# Fitting a nanobody to a DUF192 domain-containing protein

The site on this DUF192 domain-containing protein posed a mixed chemical problem. Its loops carried aliphatic and aromatic side chains alongside charged ones, with more glutamates on a helix. A binder had to cover the greasy surface without stranding those charges away from water or hydrogen-bond partners.

Target sequence: MIHESRVTSHVIARFAAILAIAGMLASTPVHAAVTFKRGILTITQGKVRAFLNVEVADTEESRAQGLGNRTSLASNAGMLFIFEITGVWAFWMKDTLIPLTVAFIDEQWGIVDLIDMTVEKDPQHPSIIYKAAKPALYALEVNQGFFRRKNMTVGAKVVYTPR

Starting nanobody: QVQLQESGGGLVQAGGSLRLSCAASGRALSLYITGWFRQAPGKEREFVAAISGSGGYTYDADSVKGRFAISRDNAKNTVYLQMNSLKPEDTAVYYCAAGLGPGAPPSEEQYNYWGQGTQVTVSS

Numbering runs sequentially along each chain and follows no antibody scheme. All structures and shifts in binding described here were computed, and none was measured.

At the start, the nanobody's CDR1 residues R27, L31 and Y32 gathered around target I85, while S52, G53 and S54 of CDR2 hydrogen-bonded to target E60. CDR3 lay along target W89 to W92 and reached I129 and K131. Each mutant was built on the best design so far, the template.

## R27W and G101V

Versus the template, R27W with G101V was predicted to bind far worse. R27 had rested on target I85, and G101 had grazed target F83, W89 and A90. The mutant could not be placed reliably. Valine may have crowded CDR3, but its effect could not be separated from the tryptophan's.

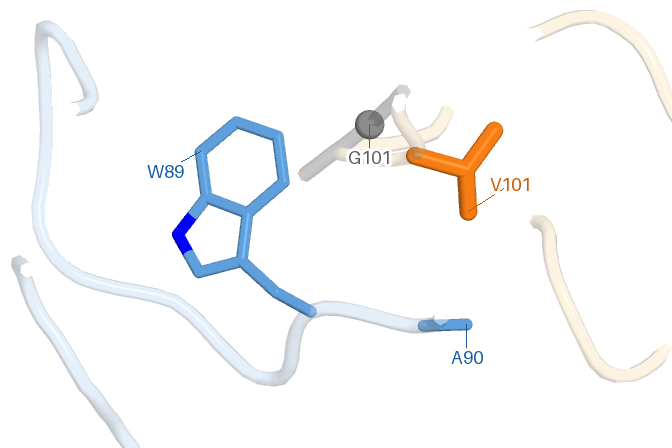
G101V near target W89 and A90, with the old side chain gray, the new one orange and target residues blue. The close-ups each come from a single predicted structure, whose polar contacts are dashed; the description keeps to bonds found in a majority of the models.

## L31V and S54V

All told, the L31V, S54V mutant was expected to bind much more weakly. V31 kept target I85 and added E84. V54 retained its backbone hydrogen bond to target E60 but lacked serine's hydroxyl, a natural partner for a carboxylate, which may have mattered. The nanobody also shifted, gaining a G55 bond to target E60 and losing G103's backbone bond to target A90.

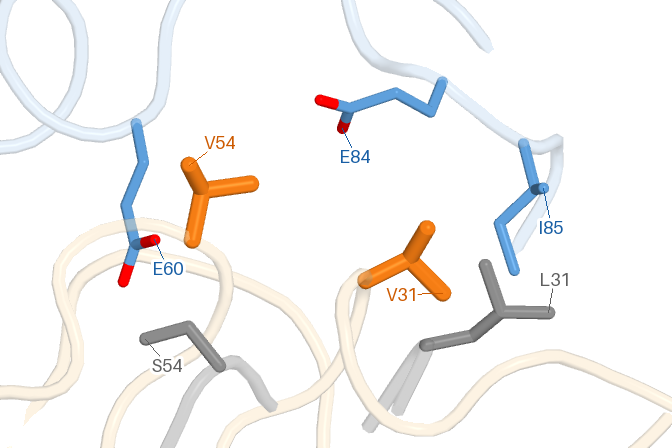
L31V and S54V with target E60, E84 and I85.

## P102F and A104V

Predicted affinity for P102F with A104V improved on the template. F102 kept proline's contacts with target R63, F83 and F91 and added F81, though the backbone bond to W92 disappeared. V104 left target W92 and I129. In the shifted pose, N112 bonded to target K131, while G103 and S107 lost their contacts. A phenyl ring plausibly suited those aromatic neighbours, but neither change was tested alone. Both were carried forward.

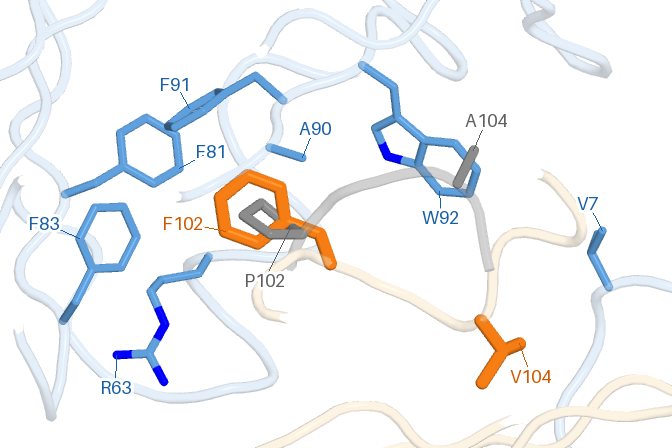
P102F and A104V with target R63, F81, F83, F91 and W92.

## R27Y and P105A

Against this new template, R27Y with P105A was modelled as binding far worse. R27 had brushed target I85 and T86, and P105 had leaned on target W92. Neither replacement held a lasting contact, and N112 lost target K131 as the nanobody moved. The contacts did not reveal which change cost more.

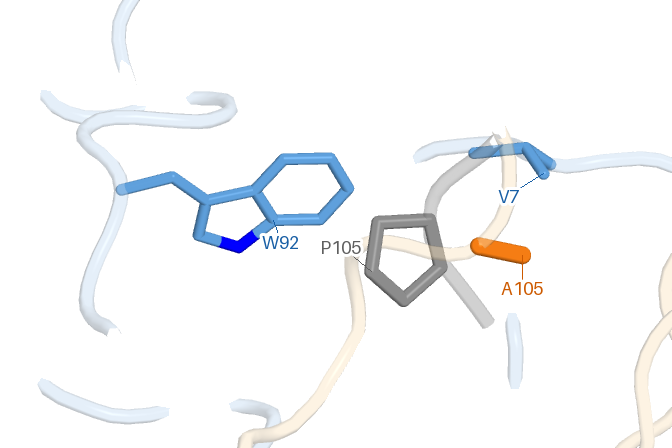
P105A with target V7 and W92.

## P105M

Overall, the P105M mutant was predicted to bind about as well as the template. Methionine preserved the contact with target W92 and reached I129, and a shift brought F102 against target W89. The extra hydrophobic contact bought no evident advantage, so proline stayed.

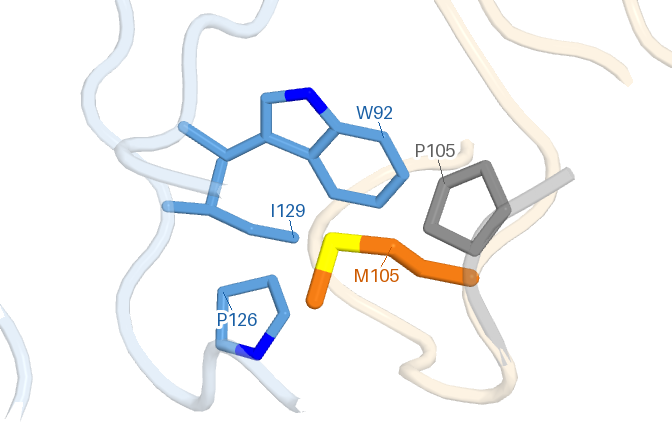
P105M with target W92, P126 and I129.

## Y59N and Q110R

Computed affinity declined with Y59N and Q110R. Y59 had lain against target R6 and V7, whereas asparagine hydrogen-bonded to target E4. R110 settled on target A90 and I129, which glutamine had only skimmed. The accompanying shift parted P105 from target W92 and N112 from target K131, so the losses may have outweighed the gains.

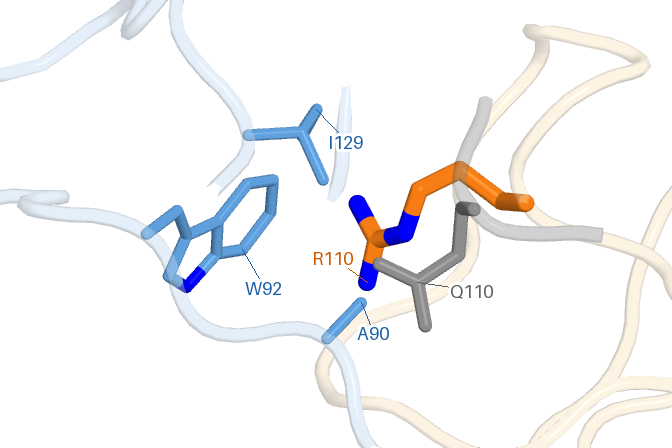
Q110R with target A90, W92 and I129.

## G53L and F102W

Relative to the template, G53L with F102W was predicted to bind far worse. L53 engaged target E60 more closely than glycine had, including through a backbone hydrogen bond, and S52 bonded there too. W102, however, kept only target R63, losing F81, F83 and F91 as the pose changed. The larger indole perhaps did not fit where the phenyl ring had.

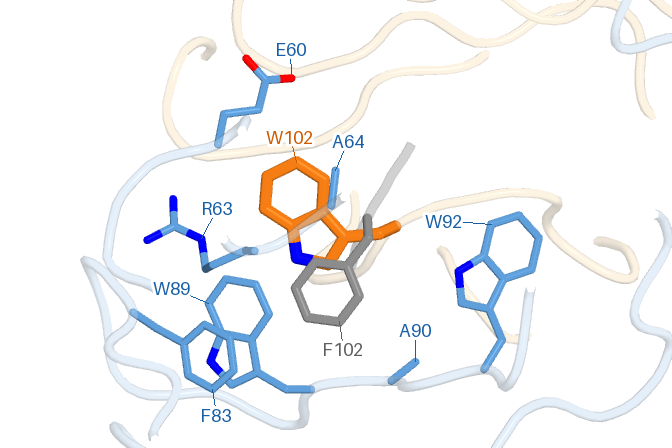
F102W with target R63, F83, W89 and W92.

## Y57N and P105T

On balance, the Y57N, P105T mutant was expected to bind much as the template did. Y57 had made only glancing contact with target V11, E60 and E61, and asparagine found no stable partner. Threonine took over proline's contact with target W92, while S54 lost its backbone bond to target E60. The pair seemed tolerated but was not kept.

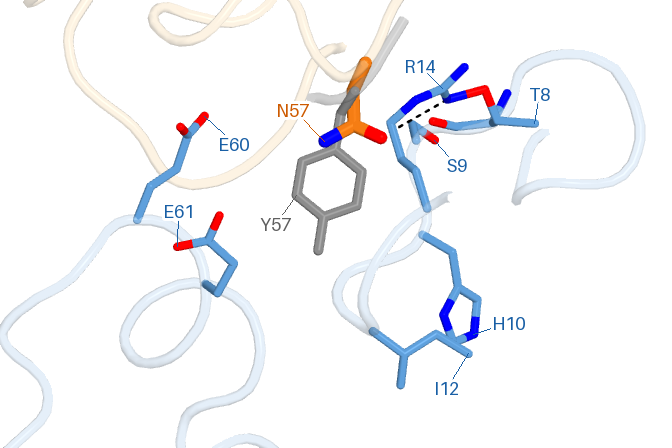
Y57N with target I12, R14, E60 and E61.

## L100A and E108A

Predicted affinity fell steeply with L100A and E108A. L100 had nestled against target I85, G87 and W89 while pairing its backbone with target A90, whereas E108 had no persistent contact. No trustworthy pose emerged for the mutant. Removing leucine's hydrophobic bulk seemed the likelier cause, although it was not isolated.

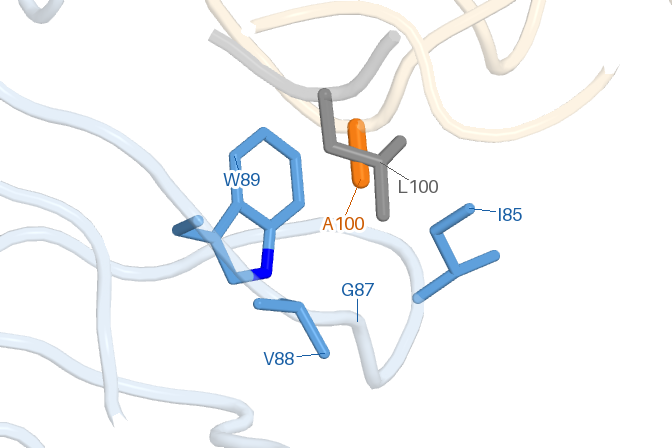
L100A with target I85, G87, V88 and W89.

## N112P

Versus the template, N112P was computed to bind worse. Asparagine had hydrogen-bonded to target K131, but proline made no lasting contact and the pose moved. Proline's side chain cannot accept a hydrogen bond from lysine, and its ring restricts the backbone. Either could explain the decline.

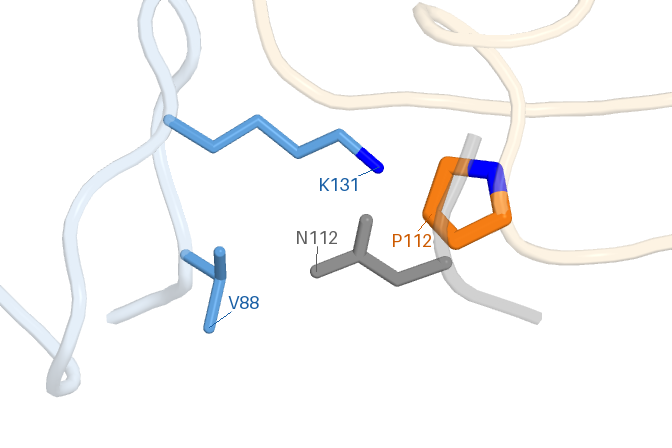
N112P with target V88 and K131.

## G55Y and L100V

Taken together, G55Y and L100V were predicted to weaken binding greatly. G55 had no steady partner, and the mutant's placement was too uncertain to read. Valine is hydrophobic but shorter than leucine, so it may have failed to span target I85, G87 and W89. Tyrosine could also have distorted CDR2.

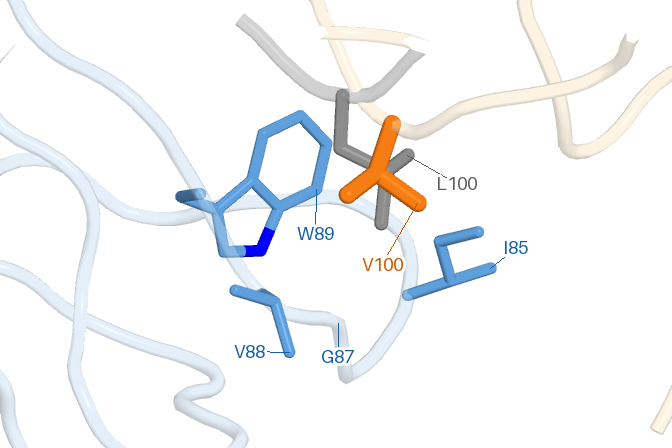
L100V with target I85, G87, V88 and W89.

## L31Y

Modelled affinity rose with L31Y. Leucine had touched target I85, and tyrosine covered both I85 and E84. As the pose adjusted, R27 gained a hydrogen bond to the backbone of target T86. A broad ring with a polar tip probably suited this boundary between greasy and charged surface. The change joined P102F and A104V in the template.

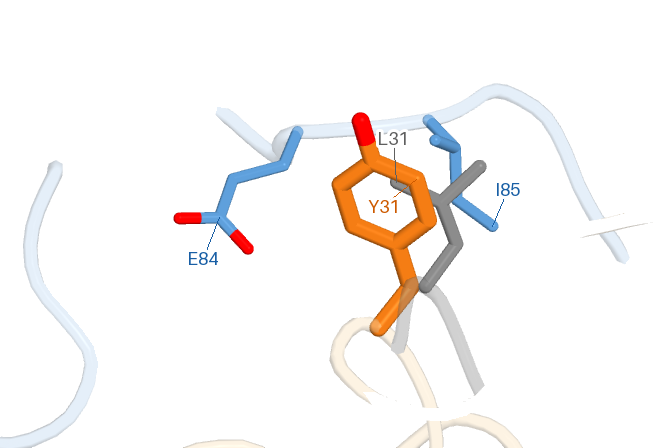
L31Y with target E84 and I85.

## F102E and E109Y

Compared with the updated template, F102E with E109Y was predicted to bind far worse. In a shifted pose, Y109 retained the contact with target I129 and the backbone bond to K131, and also lay against that lysine. E102 stayed beside target R63, F81 and F91 but lost F83. Desolvating a carboxylate among aromatic rings probably cost more than the arginine could repay, though Y109 may have contributed.

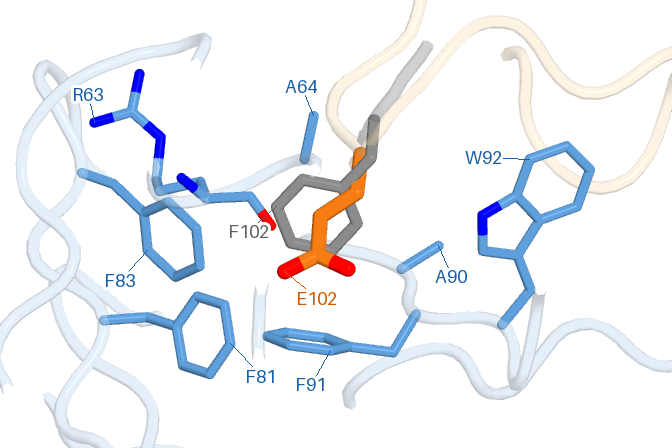
F102E with target R63, F81, F83 and F91.

## S52L and G56L

All told, the S52L, G56L mutant was expected to bind more weakly. L52 gave up serine's slight contact with target E60. Unlike glycine, L56 engaged the target, pairing backbones with V7 and touching I12. The shift also brought Y57 against target E4 and R6, and Y59 against E4. These additions near the target's N-terminus apparently did not compensate for disturbing CDR2.

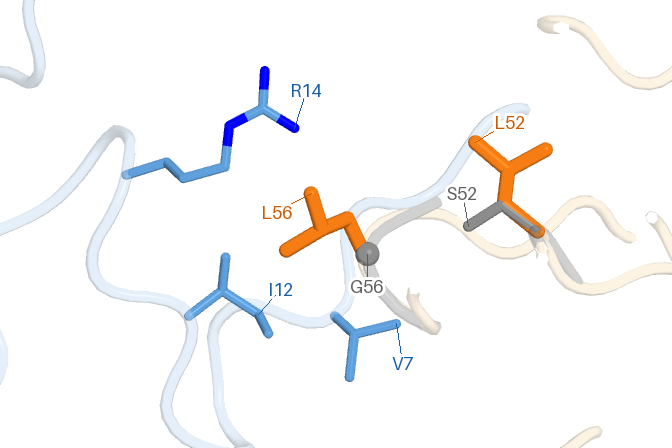
G56L and S52L with target V7, I12 and R14, the old binder laid onto the new pose.

## F102P and P105G

Computed affinity improved with F102P and P105G. The restored proline kept target F91 and exchanged R63, F81 and F83 for A90, W92 and I129, a different seat from its original one. G105 only grazed target W92, where P105 had rested. G53 gained a backbone bond to target E60, and S107 and Q110 closed on target I129. Glycine's flexibility may have let CDR3 resettle, though the changes were not separated. Both entered the template.

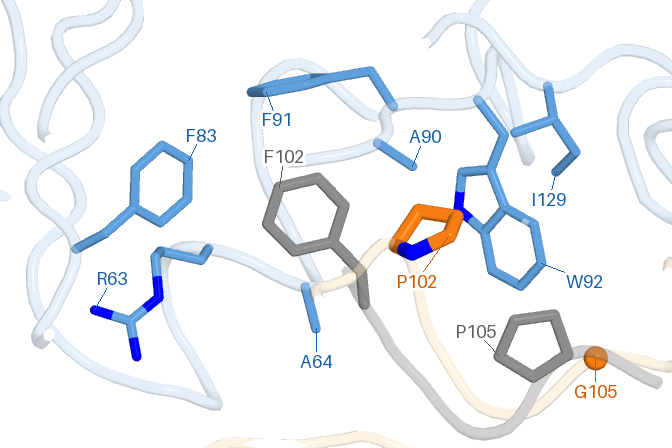
F102P and P105G with target R63, F83, A90, F91, W92 and I129.

## S52D and G101E

Against that template, S52D with G101E was predicted to bind far worse. S52 had sat at the edge of target E60, and G101 had lightly touched target W89 and A90. With no dependable model of the mutant, the causes remained conjecture: aspartate may have repelled target E60, and glutamate may have found neither room nor water.

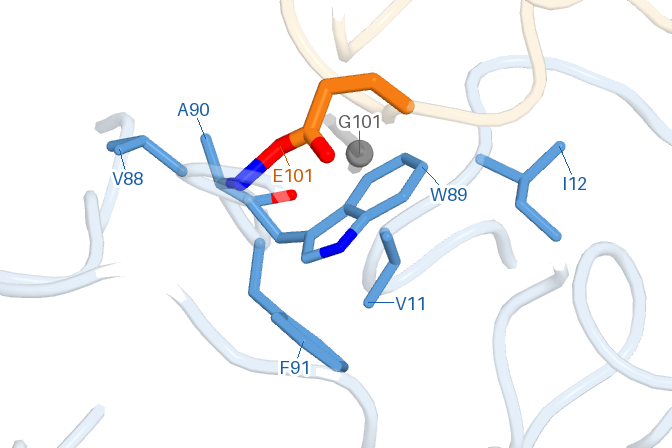
G101E with target V88, W89, A90 and F91.

## The final design: L31Y, A104V and P105G

The best design overall was the F102P, P105G mutant. With position 102 back to proline, it differed from the start by L31Y, A104V and P105G. It was predicted to bind far better than the starting nanobody, and its interface was modelled with confidence.

Final sequence: QVQLQESGGGLVQAGGSLRLSCAASGRALSYYITGWFRQAPGKEREFVAAISGSGGYTYDADSVKGRFAISRDNAKNTVYLQMNSLKPEDTAVYYCAAGLGPGVGPSEEQYNYWGQGTQVTVSS

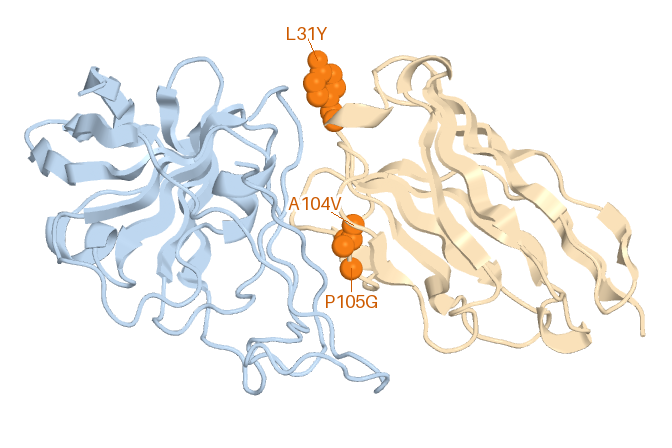
The final complex, with the target pale blue, the binder pale orange and the side chains that differ from the start as orange spheres.

## What this target wants

The predictions favored a hydrophobic CDR3 core with polar partners around it. Binder L100 spanned target I85 and G87 to W89 and paired backbones with A90. Position 102 suited proline or phenylalanine, depending on the surrounding loop, with proline in the best design alongside V104 and G105. In CDR1, tyrosine was preferred to leucine at 31, joining R27 and Y32 around target I85. Small G53 and S54 supplied hydrogen bonds to target E60. Binder S107, E109 and Q110 covered target I129, while the E109 backbone and N112 bonded to target K131.

The predictions disfavored proline at binder position 112. Less certainly, because these changes came in pairs, they also disfavored shortening L100, replacing G101, putting aromatics at 27, placing tryptophan or glutamate at 102, and adding bulk or negative charge at 52 to 54. Extra contacts alone did not reliably improve predicted binding.